# Fitting an antibody to a charged helical surface

How does a binder grip a surface where greasy side chains sit among charged ones? Covering leucine and tryptophan is generally favorable, but covering a charge or a backbone polar group costs it the water it would otherwise bind. The site here poses that problem across helices and loops of a DUF982 domain-containing protein from Rhizobiaceae.

Target sequence: MRRGHWERPITYEEDNRGGYRTIWSAEEAAHALLLMWPVDDGDEYWEAQRVCLAVMEGERSAEDARIAFLKAAAEAGVFVRGQ

Starting antibody Fv: VH: QVQLQESGPGLVKPSETLSLTCTVSGGAIILIGVAWGWIRQPPGKGLEWIGSIDDRLITSYNPSLKSRVTISVDTSKNQFSLKMNSMTAADTAVYYCARVVVLYNPGKPGQSRQFLDYWGQGTLVTVSS VL: QSALTQPPSVSGAPGQRVAISCTGSSANIGGSNGVHWYQQLPRTAPKLLIYGNNRRESGVPDRFSGSQSGTSASLVITGLQPEDEADYFCQSYDSSLKMLVFGTGTKVTVL

Predicted starting complex, target first:
């Protein structure tokens, strides 16, 4: 069982129509937040970064990162498919 | 759990170099989103950041101290160190090592959230002739 | 300046509410760099209480809360307890100086 890996992935709209990305872990979520996140500097964006890093360091649960990413997606208006 | 412990001499003569080491246990010293910092506090006074070293071994220093400060990492010993040249009585303080969480906004490179989530117990360094 | 401004002291009776202000500039607090708060009990190292303006660190009681607006921030302690008597420091990152900046510190006294 890999640290930070989710049993149930998140599929979210990345850019324009048809641009979906599926992530399975806190590490992939951190990549999304740091490399291609569409909206900027809200409180949930910063918290999701912090939580994902803490999960990768073994300090928080994978579910914490999943929840934090979903909140950052809602804050940024990023559509998440099928939950 | 991450723990930090400062070590080094408690007494330094004026004009000499302070050398302190921080031993990190319960976690790796090279971690993405983590830097390692030195902070000092003169007796009865506030906190002053001295500098930090990040996971790419890039150092950042307080501009007022930069000319006499060096921070380095020894990954084989899971330690990071502070050297401060030309010590004076004004440098008498408790010196802390700390873990710095570093968050960035890639769209706004000058913007960063940095905070200290683990601290060492501190070591008093007295500069006295 | 290389320090954030805090009142030197505040006091309250047990159970009361106290607030600690922290004032910076557009280069630090006003630049979305966040404000973080530390508690320093007598003769101990500082301990992180609040990060990212309003997020409590694990194990911190919910009577501690933080907020930020413009170039200023506030730490509020409700239901003040004797063990809350300590020094409190705010801290941010200054984008202009490229350094961590701490507040001047506030002593909280429980009457």
């Amino acid at each position: 069982m890999r640290r930070g890996h989710w049993e149930r992935p998140i599929t979210y709209e990345e850019d324009n129509r048809g641009g979906y990305r599926t992530i399975w872990s806190a590490e992939e979520a951190a990549h999304a937040l740091l490399l291609m996140w569409p909206v900027d500097d809200g409180d949930e964006y910063w918290e999701a970064q912090r939580v994902c890093l803490a999960v990768m360091e073994g300090e928080r649960s994978a579910e914490d990162a999943r929840i934090a990413f979903l909140k950052a997606a809602a804050e940024a208006g990023v559509f998440v498919r099928g939950q | 759990q991450v723990q930090l412990q400062e070590s080094g001499p408690g007494l330094v003569k004026p004009s000499e170099t302070l050398s302190l080491t921080c031993t990190v246990s319960g976690g790796a010293i090279i971690l993405i989103g983590v830097a390692w910092g030195w902070i000092r506090q003169p007796p009865g006074k506030g906190l002053e950041w001295i500098g930090s070293i990040d996971d790419r071994l890039i150092t950042s220093y307080n501009p007022s101290l930069k000319s006499r400060v060096t921070i380095s990492v020894d990954t084989s010993k899971n330690q990071f160190s502070l050297k401060m040249n030309s010590m004076t009585a004004a440098d008498t303080a408790v010196y802390y090592c700390a873990r710095v969480v570093v968050l960035y906004n890639p769209g706004k490179p000058g913007q960063s959230r940095q905070f200290l989530d683990y601290w060492g117990q501190g070591t008093l360094v007295t500069v006295s002739s | 300046q290389s320090a954030l401004t805090q009142p030197p002291s505040v006091s309250g009776a047990p159970g009361q509410r106290v607030a600690i202000s922290c004032t910076g500039s557009s280069a630090n607090i006003g630049g979305s760099n966040g404000v973080h708060w530390y508690q320093q009990l007598p003769r101990t190292a500082p301990k992180l209480l609040i990060y990212g303006n309003n997020r409590r660190e694990s194990g911190v009681p919910d009577r501690f809360s933080g907020s930020q607006s413009g170039t200023s921030a506030s730490l509020v302690i409700t239901g003040l307890q004797p063990e809350d008597e300590a020094d409190y420091f705010c801290q941010s990152y200054d984008s202009s100086l490229k350094m961590l900046v701490f507040g001047t510190g506030t002593k909280v006294t429980v009457l």

Binder residues carry HC for the heavy chain or LC for the light chain, and residues without a prefix belong to the target. Numbering runs sequentially along each chain and follows no antibody scheme. All structures and binding outcomes are computed, and none has been checked by experiment.

At the start, HC CDR-H3 lies across Trp46, Gln49 and Arg50, CDR-H1 reaches Glu57, and the light chain meets Glu44, Glu47 and Arg50. Each step mutates the best design so far, called the incumbent, and is compared with it.

## Step 1: HC L31F

If we swap in HC L31F, does the binder hold the target any differently?

Prediction: Not really; the hold is about the same.

HC Leu31, in CDR-H1, rests against Glu57. Phenylalanine keeps that contact and also reaches Met56. An aromatic ring is a reasonable neighbor for methionine, but the extra reach brings no evident gain, so leucine stays.

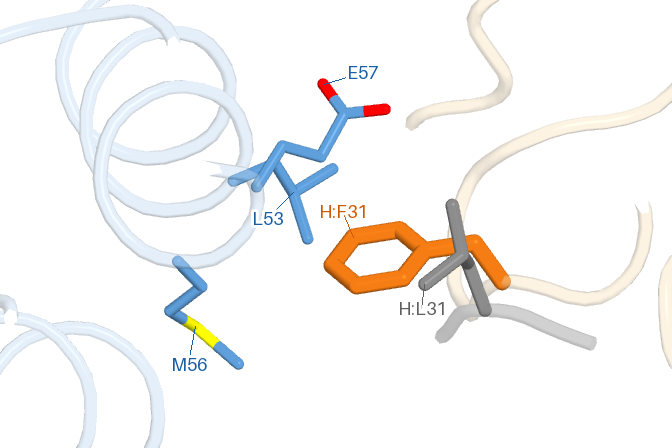
HC L31F beside Leu53, Met56 and Glu57, with the old side chain in gray, the new one in orange and target residues in blue. Each close-up shows one of several predicted models, with close polar atoms joined by dashes; some don't hold up in repeat predictions, and the text doesn't count them.

## Step 2: HC I32L

Does HC I32L outperform the incumbent at binding?

Prediction: No, they perform alike.

HC Ile32, also in CDR-H1, only grazes Leu53 and Glu57. Leucine branches farther from the backbone and settles against Leu53. The hydrophobic pairing is sensible but apparently too small a change to matter, and isoleucine remains.

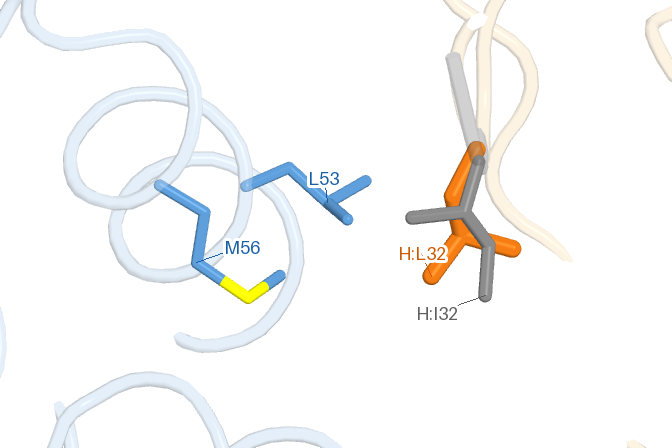
HC I32L near Leu53 and Met56.

## Step 3: HC Y104L + LC Y51E

Does HC Y104L + LC Y51E retain less affinity than the incumbent?

Prediction: Yes, it retains far less.

HC Tyr104, in CDR-H3, makes a backbone hydrogen bond to Gln49. LC Tyr51, a framework residue, hydrogen-bonds to Glu47 and lies against both Glu47 and Arg50. The variant cannot be placed on the target with confidence, so its contacts are unknown. A glutamate beside Glu47 could be repelled, but the two mutations arrive together and neither can be singled out. Both are dropped.

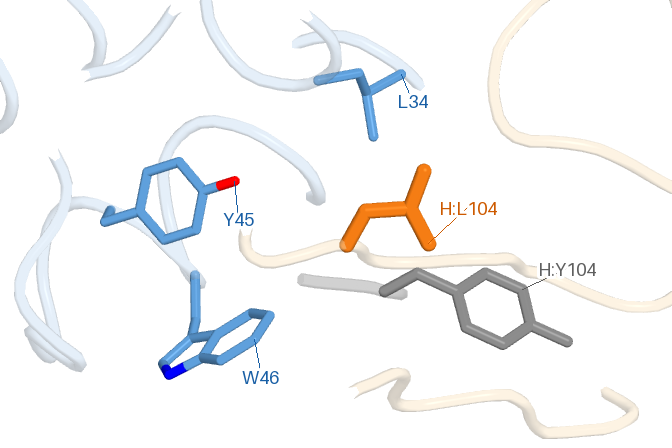
HC Y104L with Leu34, Tyr45 and Trp46.

## Step 4: HC F115G

In which direction does HC F115G shift affinity?

Prediction: Neither; affinity is likely about unchanged.

HC Phe115, in CDR-H3, leans on Arg50, while glycine makes no lasting contact. The salt bridges from HC Arg99 to Glu57 and from HC Asp117 to Arg50 also disappear. In return, HC Arg99 no longer crowds the like-charged Arg50, and LC Asn53 gains a hydrogen bond to Asp43. These changes may roughly cancel. The incumbent keeps phenylalanine.

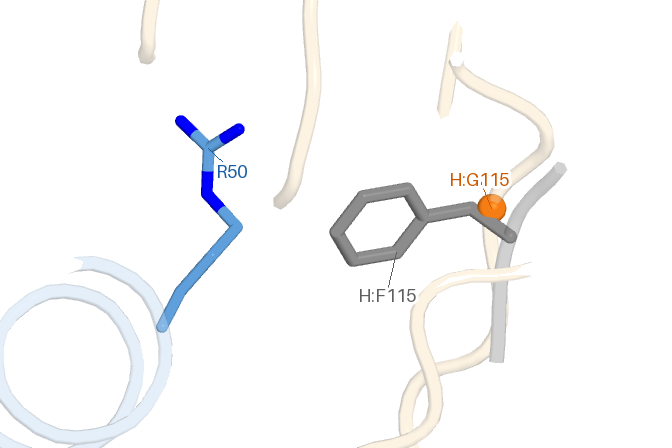
HC F115G next to Arg50.

## Step 5: HC L116F

With HC L116F in place, does the grip on the target change?

Prediction: Not really; it stays much as before.

Neither leucine nor phenylalanine at this CDR-H3 position keeps in touch with the target. That probably explains why the added bulk makes little difference, and leucine is retained.

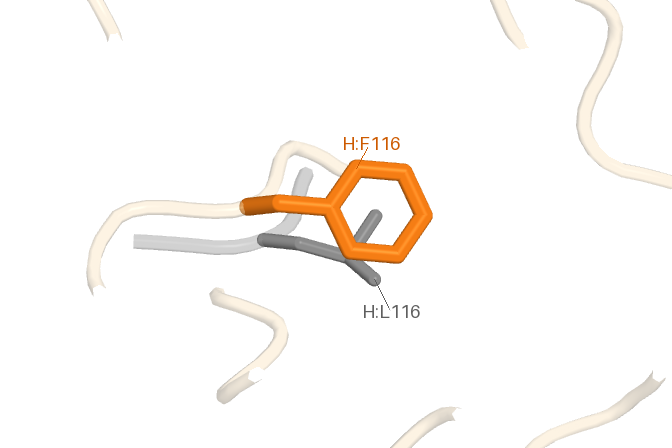
HC L116F, with no target residue near enough to be drawn.

## Step 6: HC F115Y

Does HC F115Y bind better than the incumbent?

Prediction: No, it underperforms.

Tyrosine keeps the ring contact that HC Phe115 has with Arg50 and adds a hydrogen bond to it. The contacts do not explain the decline, especially since removing the ring altogether was tolerated. An added hydrogen bond need not help, because both partners must give up water to form it. Phenylalanine stays.

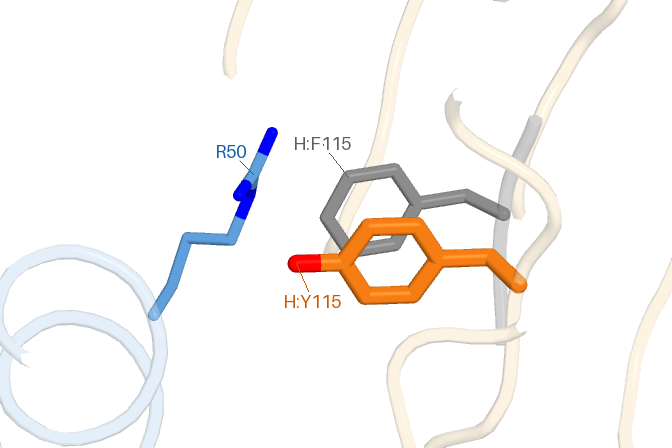
HC F115Y alongside Arg50.

## Step 7: HC Y104R

Does HC Y104R give up affinity relative to the incumbent?

Prediction: No, it retains about the same.

Arginine preserves the backbone hydrogen bond from HC Tyr104 to Gln49 and adds one to Tyr45. Its charge finds no salt-bridge partner. The ring seems dispensable here, but this replacement offers no advantage and is not kept.

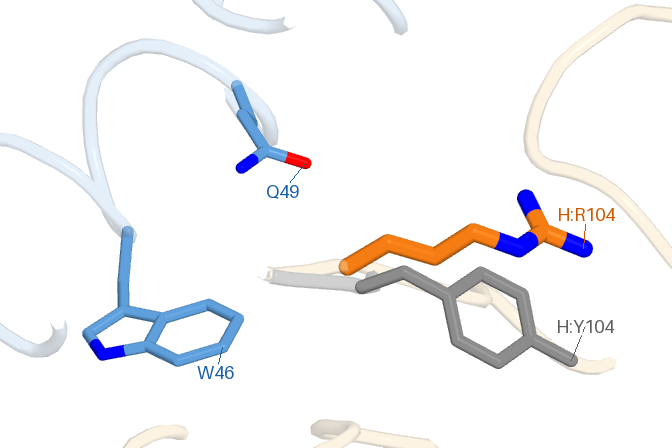
HC Y104R near Trp46 and Gln49.

## Step 8: HC G33L + HC V34T

Which way does HC G33L + HC V34T move affinity?

Prediction: Upward; affinity likely rises.

In CDR-H1, HC Gly33 only brushes Leu53, and HC Val34 only brushes Glu57. The new HC Leu33 nestles against Leu34, Gln49 and Leu53, and HC Thr34 meets Leu53 too. Their neighbors join in: HC Leu31 reaches Leu53, while HC Ile32 reaches His31 and Met56. HC Arg99 loses its salt bridge to Glu59, but HC Asp117 also escapes that residue's like charge.

Better coverage of the hydrophobic patch is a plausible cause, although credit cannot be divided between the mutations. Both enter the incumbent.

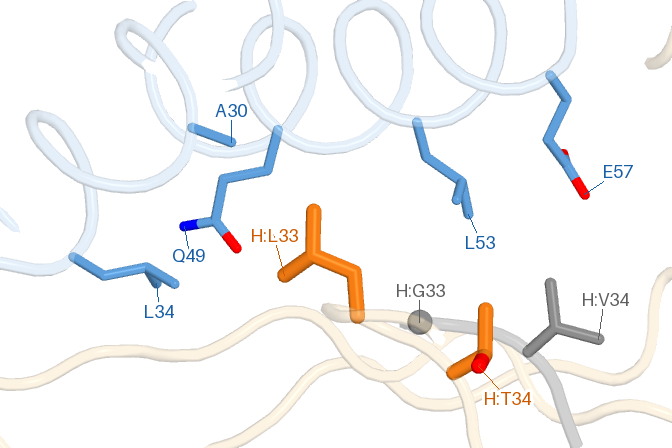
HC G33L + HC V34T among Ala30, Leu34, Gln49, Leu53 and Glu57.

## Step 9: HC Y104Q

If we swap in HC Y104Q, does the binder hold on any differently?

Prediction: Yes, it holds on better.

In the updated incumbent, HC Tyr104 touches Leu34 and makes backbone hydrogen bonds to Tyr45 and Gln49. Glutamine keeps the bonds and gives up the Leu34 contact, so no new contact accounts for the gain. A slimmer, neutral side chain may fit better now that HC Leu33 also lies against Leu34. Arginine was tried before that change, which limits the comparison. Glutamine is carried forward.

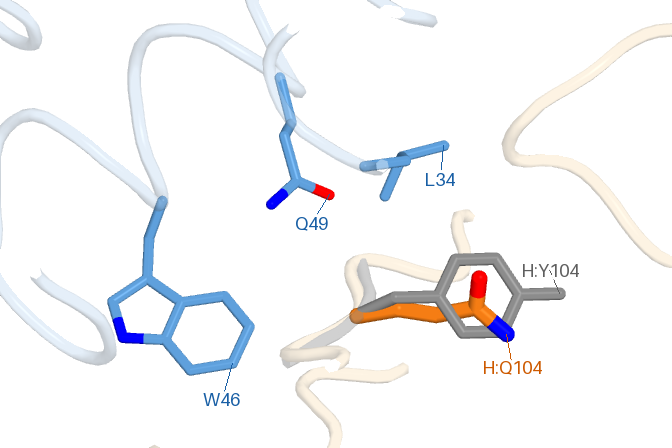
HC Y104Q with Leu34, Trp46 and Gln49.

## Step 10: HC L103P

Does HC L103P outperform the incumbent?

Prediction: No, it binds less well.

HC Leu103, in CDR-H3, spans Trp46, Gln49 and Arg50 along a target helix. Proline keeps Trp46 and Gln49 but loses Arg50. Its short ring may not reach far enough, and it also constrains the loop's backbone. Leucine remains.

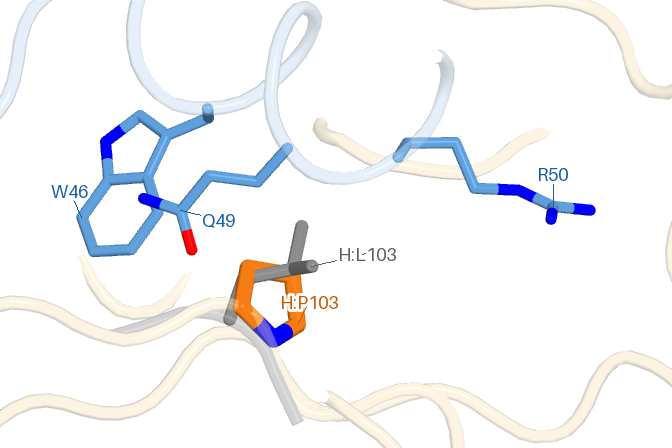
HC L103P facing Trp46, Gln49 and Arg50.

## Step 11: LC R55V

Does LC R55V retain less affinity than the incumbent?

Prediction: No, it retains roughly as much.

LC Arg55, in CDR-L2, lies against Glu47 and forms a salt bridge with it. Valine has no charge and hardly reaches that residue. Salt bridges exposed to water often contribute little overall, which may be the case here. With nothing gained, arginine stays.

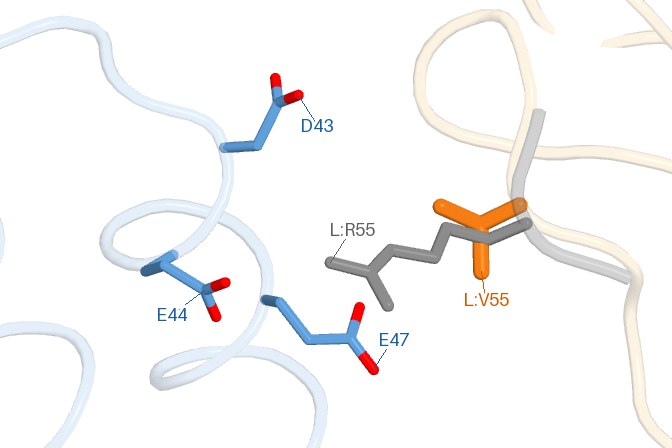
LC R55V near Asp43, Glu44 and Glu47.

## Step 12: LC Y51N

In which direction does LC Y51N shift affinity?

Prediction: Downward; affinity likely drops.

LC Tyr51 hydrogen-bonds to Glu47 while resting against Arg50. Asparagine loses the bond and makes only glancing contact with Arg50. Although polar, it probably lacks the length and flat surface needed to serve both partners. This fits the glutamate variant in step 3, without proving what caused that result. Tyrosine is kept.

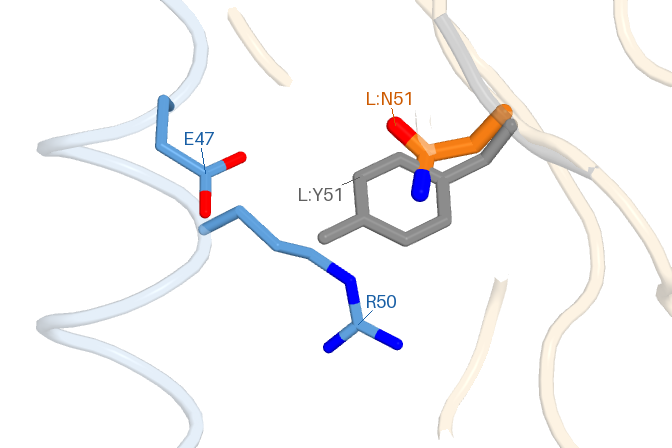
LC Y51N beside Glu47 and Arg50.

## Step 13: HC K108Y + HC R113F

Does swapping in HC K108Y + HC R113F alter the binder's hold?

Prediction: Yes, it loses much of its hold.

Both positions are in CDR-H3. HC Lys108 forms a salt bridge with Asp41, whereas tyrosine merely skims Asp40. At HC position 113, arginine and phenylalanine both lie against Trp46. Removing two positive charges near an acidic loop could be costly, though the share due to each mutation is unknown. Neither is adopted.

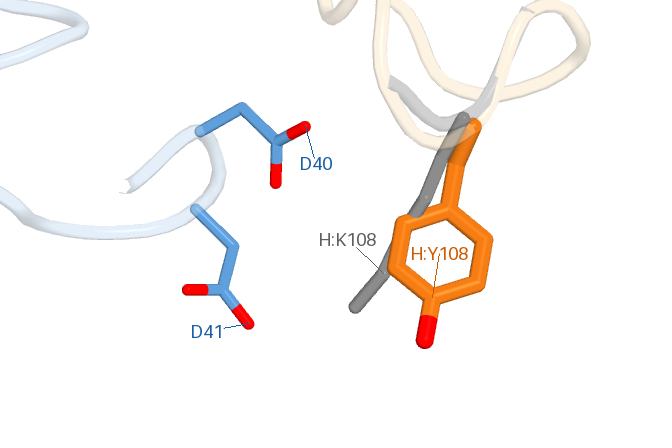
HC K108Y near Asp40 and Asp41.

## Step 14: HC L103Y

Is HC L103Y a stronger binder than the incumbent?

Prediction: No, it underperforms by a wide margin.

Tyrosine keeps the contacts of HC Leu103 with Trp46 and Gln49 but trades Arg50 for Tyr45. Elsewhere, HC Ile32 and HC Leu33 gain Ala30, and HC Pro106 gains Leu35. However, HC Leu31 leaves Glu57, HC Leu33 leaves Leu53, and HC Gln104 loses its backbone bond to Tyr45.

The larger ring appears to push the loops out of position. Both proline and tyrosine lose Arg50, suggesting that leucine's shape suits this spot, and it stays.

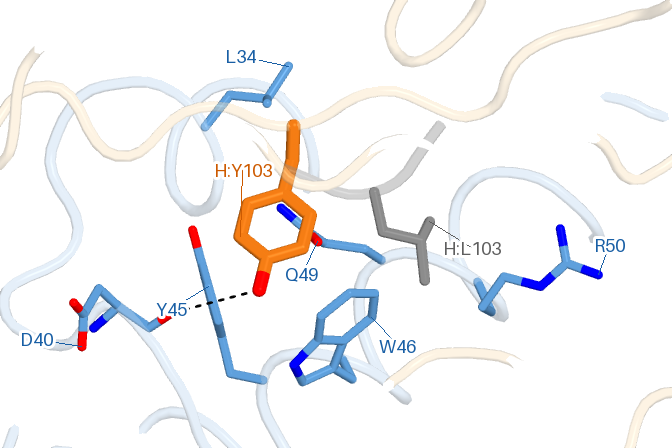
HC L103Y amid Leu34, Asp40, Tyr45, Trp46, Gln49 and Arg50.

## Step 15: HC P106L

Does HC P106L keep less affinity than the incumbent?

Prediction: No, it holds more.

HC Pro106, in CDR-H3, touches Leu34. Leucine covers both Leu34 and Leu35 and forms a backbone-to-backbone hydrogen bond with Leu34. Unlike proline, it has an amide hydrogen to donate.

Next door, HC Asn105 leaves Trp46 and hydrogen-bonds to the backbone of Trp37 and Val39, while HC Lys108 gains contact with Pro38. The benefit probably combines hydrophobic coverage with a better-seated loop. Leucine joins the incumbent.

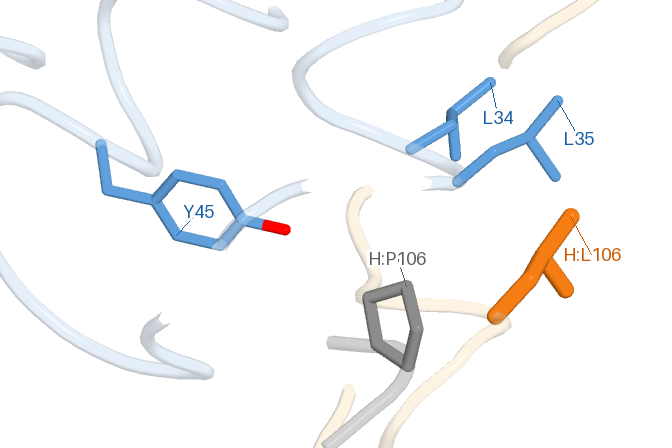
HC P106L with Leu34, Leu35 and Tyr45.

## Step 16: HC N105V

Which way does HC N105V move affinity?

Prediction: Sharply downward; affinity likely drops a great deal.

HC Asn105 touches Asp40 and bonds to the backbone of Trp37 and Val39. Valine touches Asp40 and Trp46, but its side chain cannot hydrogen-bond. HC Leu106 also loses its backbone bond with Leu34, and HC Lys108 leaves Pro38 and Val39, gaining a salt bridge to Asp40. The asparagine amide thus seems to anchor this stretch of CDR-H3, and it is retained.

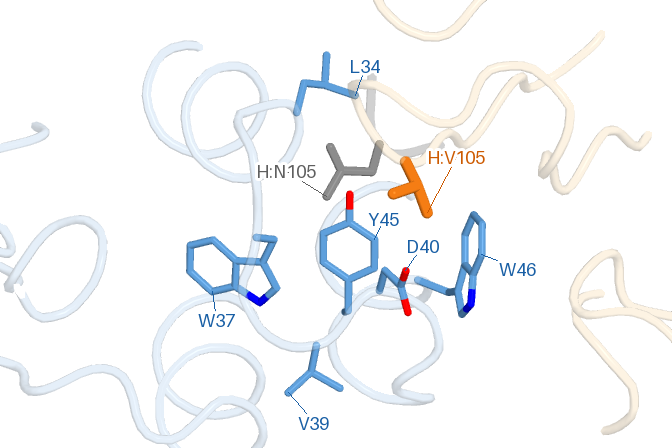
HC N105V among Leu34, Trp37, Val39, Asp40, Tyr45 and Trp46.

## What this target asks of a binder

The best design carries HC G33L + HC V34T + HC Y104Q + HC P106L. It is predicted to bind far better than the starting antibody, with a confidently modelled interface.

Final sequence: VH: QVQLQESGPGLVKPSETLSLTCTVSGGAIILILTAWGWIRQPPGKGLEWIGSIDDRLITSYNPSLKSRVTISVDTSKNQFSLKMNSMTAADTAVYYCARVVVLQNLGKPGQSRQFLDYWGQGTLVTVSS VL: QSALTQPPSVSGAPGQRVAISCTGSSANIGGSNGVHWYQQLPRTAPKLLIYGNNRRESGVPDRFSGSQSGTSASLVITGLQPEDEADYFCQSYDSSLKMLVFGTGTKVTVL

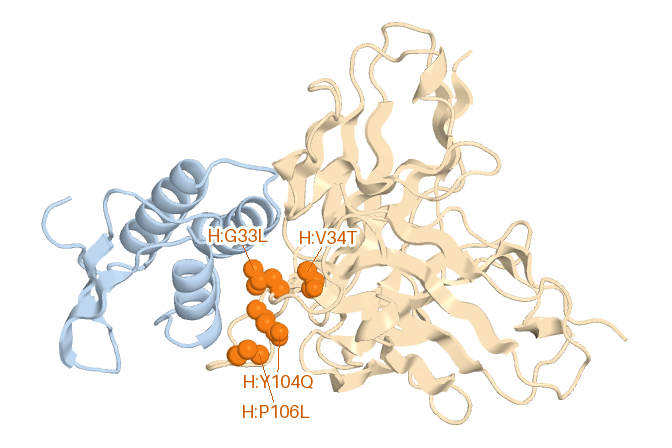
The whole final complex, with the target in pale blue, the binder in pale orange and side chains that differ from the start as orange spheres.

The predictions favor aliphatic coverage of Leu34, Leu35 and Leu53, supplied by HC Leu106 and by CDR-H1 with the HC Leu33 and HC Thr34 pair. They favor leucine at HC position 103, across Trp46, Gln49 and Arg50, over either proline or a bulky tyrosine.

Among polar residues, they favor HC Asn105 for bonding to the target's loop backbone, neutral HC Gln104 near Tyr45 and Gln49, and LC Tyr51 for spanning Glu47 and Arg50. HC Lys108 and HC Arg113 are best left in place, though they were tested only together. LC position 55 and HC position 116 appear more forgiving.

The models argue against making HC position 105 hydrophobic, shortening LC Tyr51, or adding a hydroxyl to HC Phe115. An extra contact is no guarantee of better predicted binding here, so judge each mutation by how the neighboring residues fit as well.